# Fitting an antibody Fv to a DUF2835 protein

A phenylalanine in a loop, beside strands rich in arginine, marks this site on a DUF2835 domain-containing protein from Simiduia. The structures and binding effects described here, however plausible, are computed and have not been measured.

Target: MASVVVDLQIGPEALKTLYRGGAPVVVARALDGRRIRFPASHLRPYISAHGVAGRFCLEFDHNFRLTRFYPVDPQSHP

Starting Fv: VH: EVQLQQSGAEVVRSGASVKLSCTASGFSITNFIMHWVKQRPEKGLEWIGWIDDGGNTNYVPKFQGKATMTADTSSNTAYLQLSSLTSEDTAVYYCNAQPQYISYGFLYWGQGTLVTVSA VL: DIVMTQSQKFMSTSVGDRVSITCKASQNVYNDVAWYQQKPGQSPKLMIYSASRRYTGVPDRFTGSGSGTDFTLTISNMQSEDLADYFCQQDNIETATFGAGTKLELK

This is the structural model for those sequences.
């Protein structure tokens, strides 16, 4: 029922460093100012030769479980 | 409805170990970061560390080797083991839960467990 | 290591007063600050998160403000049930640090 939007820009070398850490976690600042923390595994479908870049929406249920992670139009805003 | 229920007060001898439990009801500890906090009247609130649902942990340096956090998602229970107890370990210990993905601070708190270390 | 300093350990107040409790971080903590209320014999209770966001059920008279290093919890129209210890806390990626607390006392 809740959602946040984050802009990610992770270069290929930073992405490699991130994944060295076993169960790696991404920490980012959402557009509304809140800090978010999520498993890096959610990035896998969006990895390219240039790393990961884009605007993403994270959706949560009433039990704070992440239910969706998907890219959104970079010109969209909450 | 939402509750973190901690195990009962402990009186233990210096040099011994103790294992405290913290069982969640009304929510699953999956997708939460579980924290432990020590409170002594003269020292305020001291954060011990966190454990996430992937098994990652982080401890304040003074508690490394002293504290061991574990969790069992099948029983919905987090644990804190304290080893080599001294009088400095006499305190109330709180567990608390923080939603993993959005920073809400320490959202749910247990009622606390008093640990008393006797000589 | 990040230190959170609450310079006033005690504050005398009266019902109806406006009370401001301050907290200073030793380095930039952005808006990653929470405030907790603790009454005698009880566990702490989350009041404010992300510096200025009230948690569900927290009365409107509680307002959090600040960013960077300087943070304030303000209680407008103080009520008798607001007499408690108040702790600020930073919560970064790796650690959490609590202030020493400010105890509100009845004048």
């Amino acid at each position: 029922m809740a959602s946040v939007v984050v802009d990610l820009q992770i270069g290929p070398e930073a992405l490699k460093t991130l994944y060295r850490g076993g169960a790696p976690v991404v920490v980012a600042r959402a557009l509304d100012g809140r800090r978010i923390r999520f498993p890096a595994s959610h990035l896998r479908p969006y990895i390219s030769a240039h790393g990961v870049a884009g605007r993403f929406c994270l959706e949560f249920d009433h039990n704070f479980r992440l239910t969706r992670f998907y890219p959104v139009d970079p010109q969209s805003h909450p | 409805e939402v509750q973190l229920q901690q195990s009962g007060a402990e009186v233990v001898r210096s040099g011994a170990s103790v294992k405290l439990s913290c069982t969640a009801s009304g929510f699953s500890i999956t997708n939460f970061i579980m924290h432990w906090v020590k409170q002594r009247p003269e020292k305020g609130l001291e954060w011990i560390g966190w454990i996430d649902d992937g098994g990652n942990t982080n401890y304040v340096p003074k508690f490394q080797g002293k504290a061991t956090m574990t969790a069992d998602t099948s029983s919905n229970t987090a644990y804190l083991q304290l080893s080599s107890l001294t009088s400095e370990d006499t305190a109330v210990y709180y567990c608390n839960a923080q939603p993993q993905y959005i920073s809400y601070g320490f959202l749910y708190w247990g009622q606390g467990t008093l640990v008393t270390v006797s000589a | 290591d990040i230190v959170m300093t609450q310079s006033q350990k005690f504050m005398s107040t009266s019902v109806g007063d406006r009370v401001s409790i301050t907290c200073k971080a030793s380095q930039n903590v952005y808006n990653d600050v929470a405030w907790y209320q603790q009454k005698p014999g009880q566990s702490p209770k989350l009041m404010i998160y992300s510096a200025s966001r009230r948690y569900t059920g927290v009365p409107d008279r509680f307002t959090g403000s600040g960013s960077g290093t300087d943070f304030t919890l303000t209680i407008s129209n103080m009520q008798s049930e607001d007499l408690a210890d108040y702790f600020c806390q930073q919560d970064n990626i790796e650690t959490a640090t609590f202030g020493a607390g400010t105890k509100l006392e009845l004048k």

HC and LC denote the binder's heavy and light chains, each numbered sequentially. At the start, HC CDR-H3 pairs its backbone with target R35 and R37 and packs around target F64, while LC aspartates meet target R29 and R35. Each variant is made from the incumbent, the best design so far, and compared with it.

## LC Y30D

LC Y30, in CDR-L1, only grazes target R29. Would the Fv bind better or worse after Y30D?

Prediction: Neither, it should be similar. The aspartate forms a salt bridge with R29, but LC D32 already pairs with that arginine, so more charge may add little. The incumbent stays.

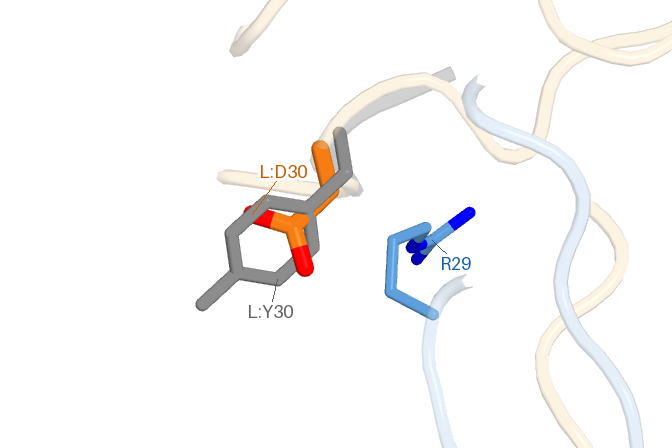
LC Y30D beside target R29, with the old side chain gray, the new one orange and target residues blue. Dashes in these pictures mark polar contacts in a single prediction; the text counts only contacts that most of the models share.

## HC Y101F

HC Y101, in CDR-H3, shares a backbone hydrogen bond with target R37 and packs against R37, F38, P39 and F60. How does Y101F rate?

Prediction: Neutral, most likely, and it is not kept. Phenylalanine retains the backbone bond and the packing on R37 and F60, though not on F38 or P39. The hydroxyl seems dispensable.

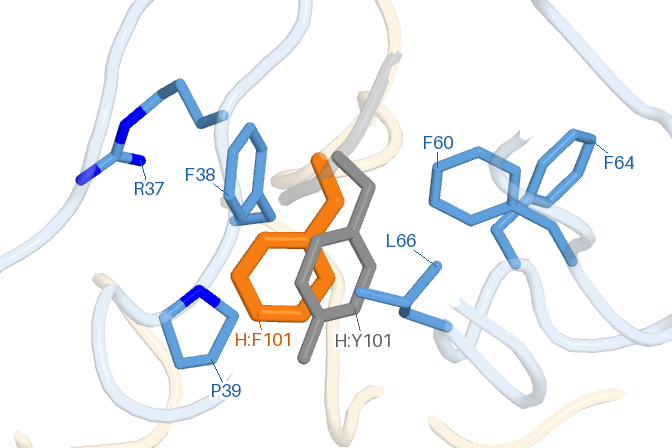
HC Y101F with target R37, F38, P39, F60, F64 and L66.

## HC Q100L

HC Q100, in CDR-H3, hydrogen-bonds to target R37. Is Q100L worth making?

Prediction: Not for binding, as no difference is expected. Leucine bonds to R37 through its backbone, suggesting that the glutamine amide is not essential. Glutamine stays.

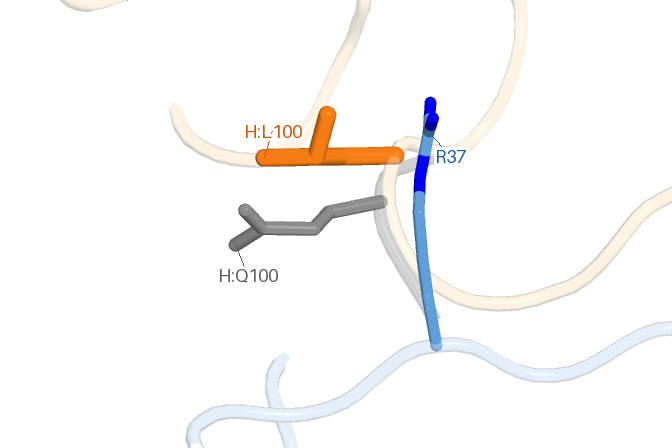
HC Q100L beside target R37.

## HC Y104L

HC Y104, in CDR-H3, rests against target F64. Is the Y104L variant a stronger binder than the incumbent?

Prediction: No, equivalent, so tyrosine remains. Leucine also packs on F64, which implies that a nonpolar surface suffices here without a ring.

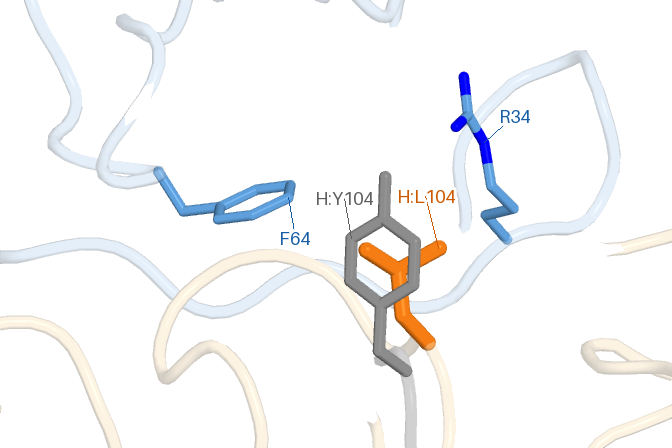
HC Y104L with target R34 and F64.

## HC N56D

HC N56, in CDR-H2, has no steady contact with the target. Would N56D help or hurt binding?

Prediction: Neither, and the incumbent stands. Aspartate finds no partner either, and its charge is probably too far from the arginines to matter.

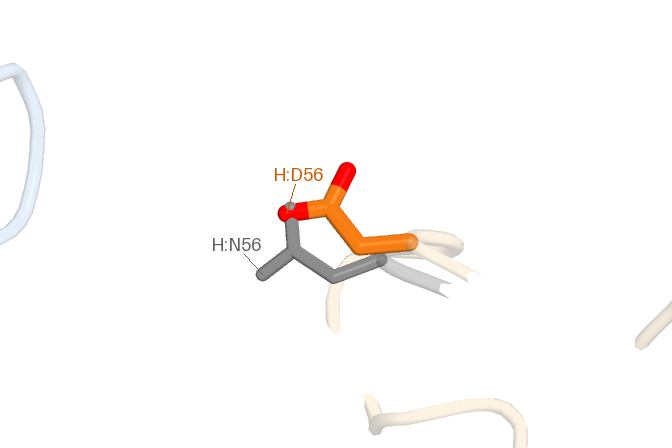
HC N56D, with the old binder laid onto the new pose and no target residue close enough to draw.

## LC I93K

LC I93, in CDR-L3, packs against target V27. How does I93K rate for binding?

Prediction: Beneficial, most likely, and this variant becomes the incumbent. Lysine makes no steady target contact, but neighboring LC E94 gains a salt bridge with target R37. The benefit may be indirect, through a repositioned loop.

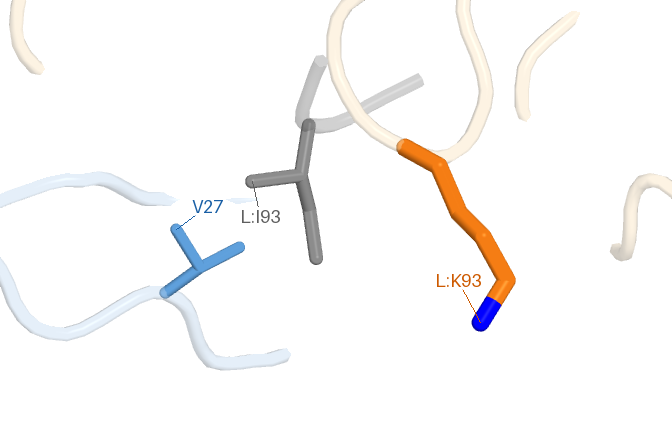
LC I93K beside target V27.

## HC I102F

In the incumbent, HC I102 of CDR-H3 lies against target R34 and F60. Is I102F worth trying?

Prediction: Probably not, since binding is expected to fall. Phenylalanine keeps both contacts and reaches target V4 too, so lost contacts do not explain the drop. The ring may be too bulky, and isoleucine stays.

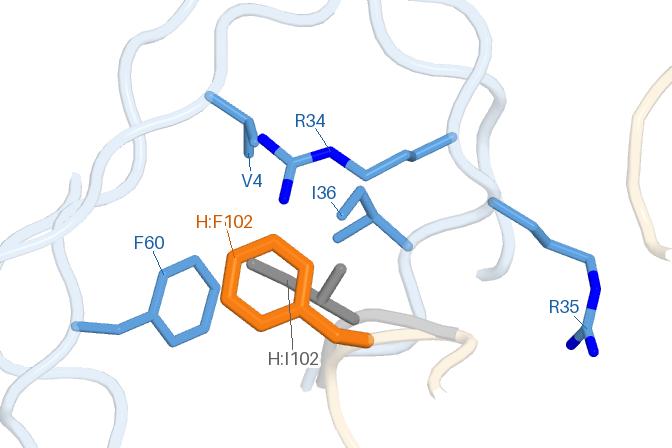
HC I102F among target V4, R34, R35, I36 and F60.

## HC P99M

HC P99, in CDR-H3, packs against target F64. Does the P99M variant bind more strongly than the incumbent?

Prediction: No, more weakly, and it is dropped. Methionine touches both F60 and F64, but HC S103 loses a hydrogen bond to the backbone of target R35. Proline's rigidity may hold the loop in register.

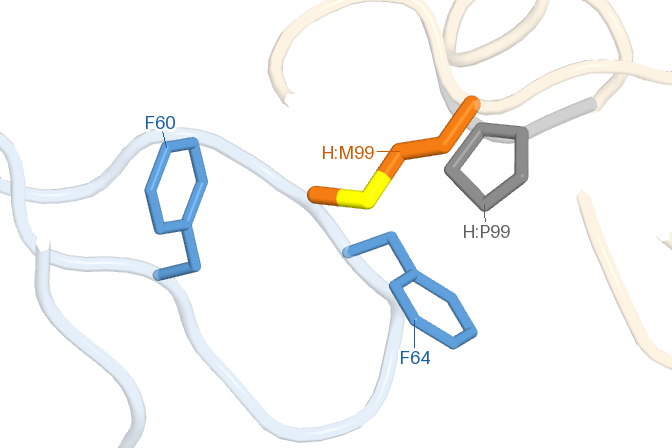
HC P99M with target F60 and F64.

## HC F32V

HC F32, in CDR-H1, also leans on target F64. Would binding be better or worse after F32V?

Prediction: Worse, apparently. Valine seems too short to reach F64, and the bond from HC S103 to the target R35 backbone again disappears. Phenylalanine is retained.

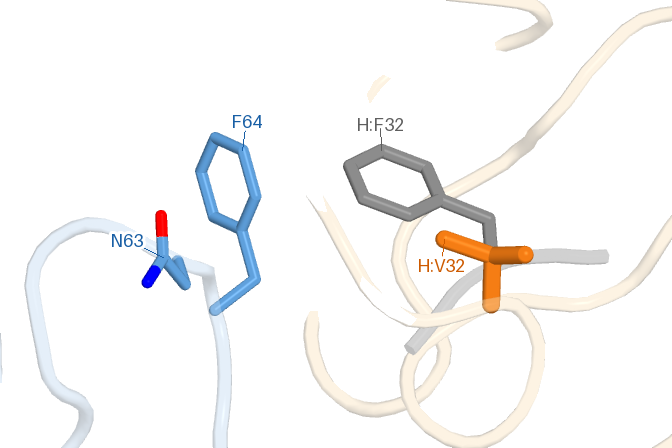
HC F32V near target N63 and F64.

## LC Y30Q

LC Y30 still makes only glancing contact with target R29. How does Y30Q rate?

Prediction: Beneficial, most likely, and it joins LC I93K in the incumbent. Glutamine both hydrogen-bonds to R29 and packs along it. Since aspartate brought no gain on the starting design, reach and fit may count for more here than charge.

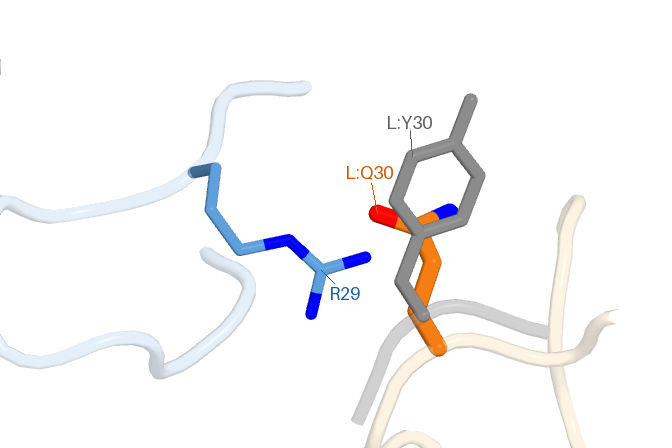
LC Y30Q beside target R29.

## HC Y108M

HC Y108, in CDR-H3, just brushes target F64. Is Y108M worthwhile?

Prediction: Probably not, as binding is expected to weaken. Methionine has no steady target contact. So faint a contact hardly explains the loss, and the tyrosine, which stays, may also brace the loop.

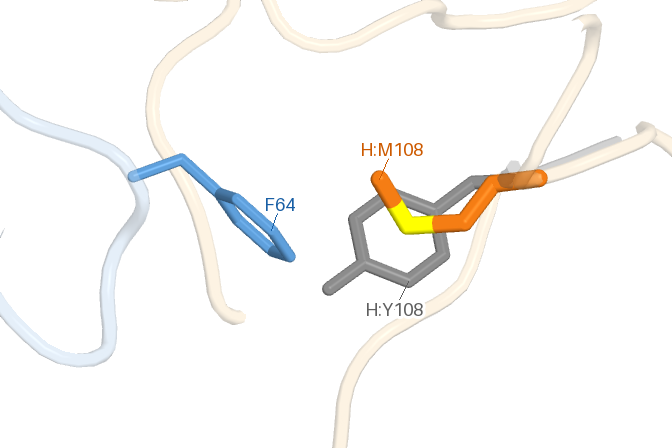
HC Y108M near target F64.

## LC S50I

LC S50, in CDR-L2, lightly touches target R34. Is the S50I variant stronger than the incumbent?

Prediction: No, far weaker, and it is discarded. Isoleucine packs on target G33 and R34, but HC I33 and HC D52 lose their hold on target R37, including a salt bridge. The extra bulk may push the Fv out of position.

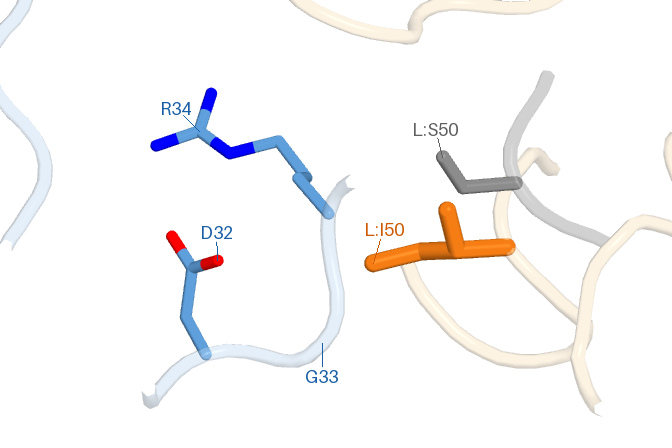
LC S50I with target D32, G33 and R34.

## LC N31Y

LC N31, in CDR-L1, hydrogen-bonds to target R29 and the backbone of target G33. Would the Fv fare better or worse with N31Y?

Prediction: Far worse, apparently, so asparagine stays. Tyrosine only skims those residues, and some HC contacts vanish too. The large ring probably cannot reproduce the short amide's bonding geometry.

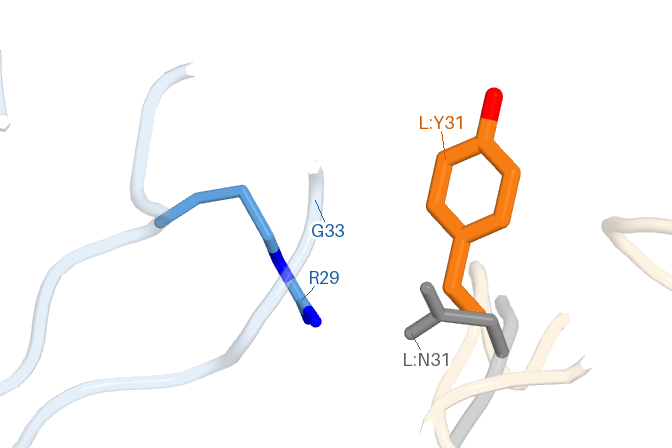
LC N31Y with target R29 and G33.

## LC Q30G

LC Q30 hydrogen-bonds to target R29 and packs against it. How does Q30G rate?

Prediction: Harmful, most likely, and glutamine is kept. Glycine loses steady contact with the target, supporting the idea that glutamine's side chain itself contributes.

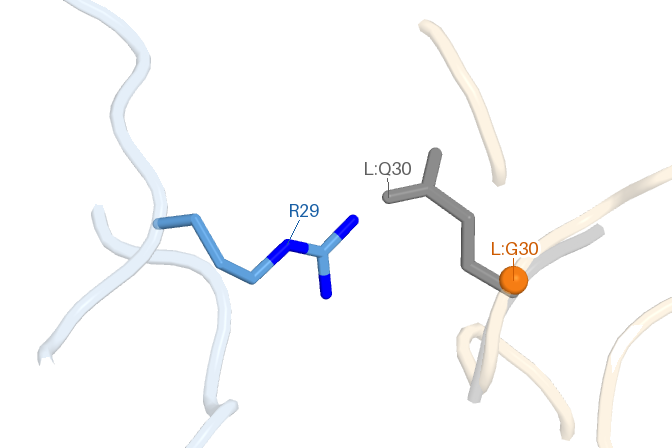
LC Q30G beside target R29.

## LC Y49S

LC Y49, a framework residue, grazes target R34. Is Y49S worth making?

Prediction: Probably not, because binding is expected to drop. Serine has no steady contact, while HC S103 loses a hydrogen bond to target R35 and LC E94 its salt bridge with target R37. The ring may support the surrounding loops, and it stays.

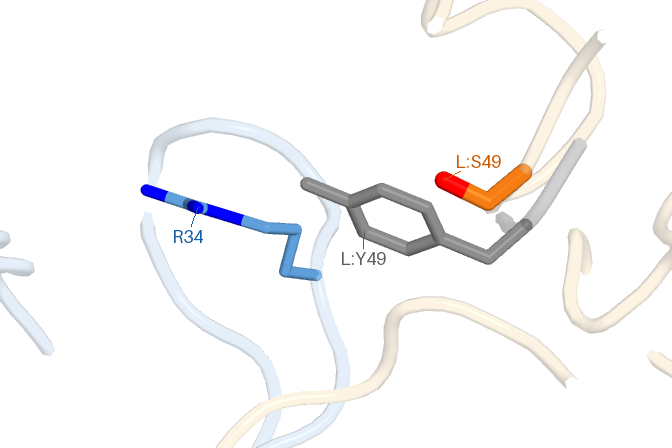
LC Y49S near target R34.

## HC Q100P

In the incumbent, HC Q100 only brushes target R37 and P39. Is the Q100P variant a stronger binder?

Prediction: Yes, stronger, and it becomes the incumbent. Proline packs on target F64 and LC Y49 settles against target R34, although a few HC contacts elsewhere are lost. Leucine made no difference on the starting design, so proline's shape and rigidity probably matter more than its being nonpolar.

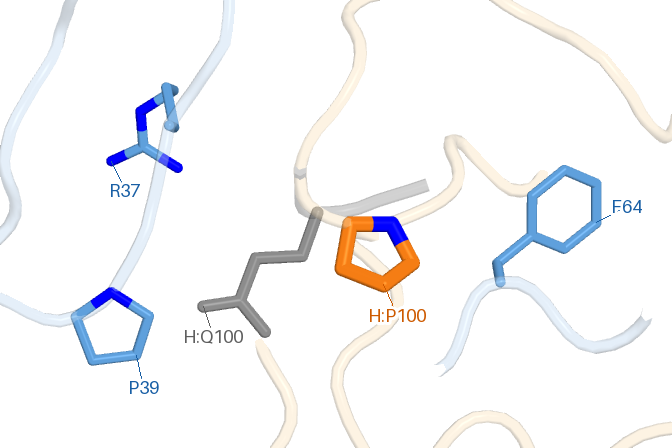
HC Q100P with target R37, P39 and F64.

## What this target wants

The best design combines LC I93K, LC Y30Q and HC Q100P. It is predicted to bind far better than the start, with a confidently modelled interface.

Final Fv: VH: EVQLQQSGAEVVRSGASVKLSCTASGFSITNFIMHWVKQRPEKGLEWIGWIDDGGNTNYVPKFQGKATMTADTSSNTAYLQLSSLTSEDTAVYYCNAQPPYISYGFLYWGQGTLVTVSA VL: DIVMTQSQKFMSTSVGDRVSITCKASQNVQNDVAWYQQKPGQSPKLMIYSASRRYTGVPDRFTGSGSGTDFTLTISNMQSEDLADYFCQQDNKETATFGAGTKLELK

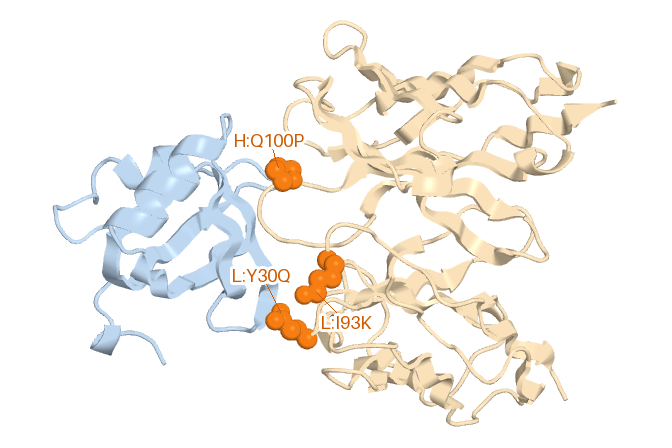
The whole final complex, with the target pale blue, the binder pale orange and side chains that differ from the start as orange spheres.

The predictions favor a nonpolar cradle around target F64: aromatic rings at HC 32 and 108, prolines at HC 99 and 100, tyrosine or leucine at HC 104, and HC L107 alongside. HC 101 and 103 pair their backbones with target R37 and R35. Either tyrosine or phenylalanine serves at HC 101, while isoleucine is preferred to phenylalanine at HC 102, against target F60.

For the arginines, the predictions favor well-placed polar groups. The amides of LC Q30 and N31 meet target R29, LC D32 bridges target R29 and R35, LC D91 pairs with R35, and LC Y49 lies against target R34. Lysine is preferred to isoleucine at LC 93, despite lacking a steady contact of its own.

They argue against bulky replacements at LC 31, LC 50 and HC 102, trimming the side chains at HC 32, LC 30 and LC 49, and methionine at HC 99 or 108. Extra negative charge at LC 30 or HC 56 brings no predicted gain, and more contacts need not mean better predicted binding.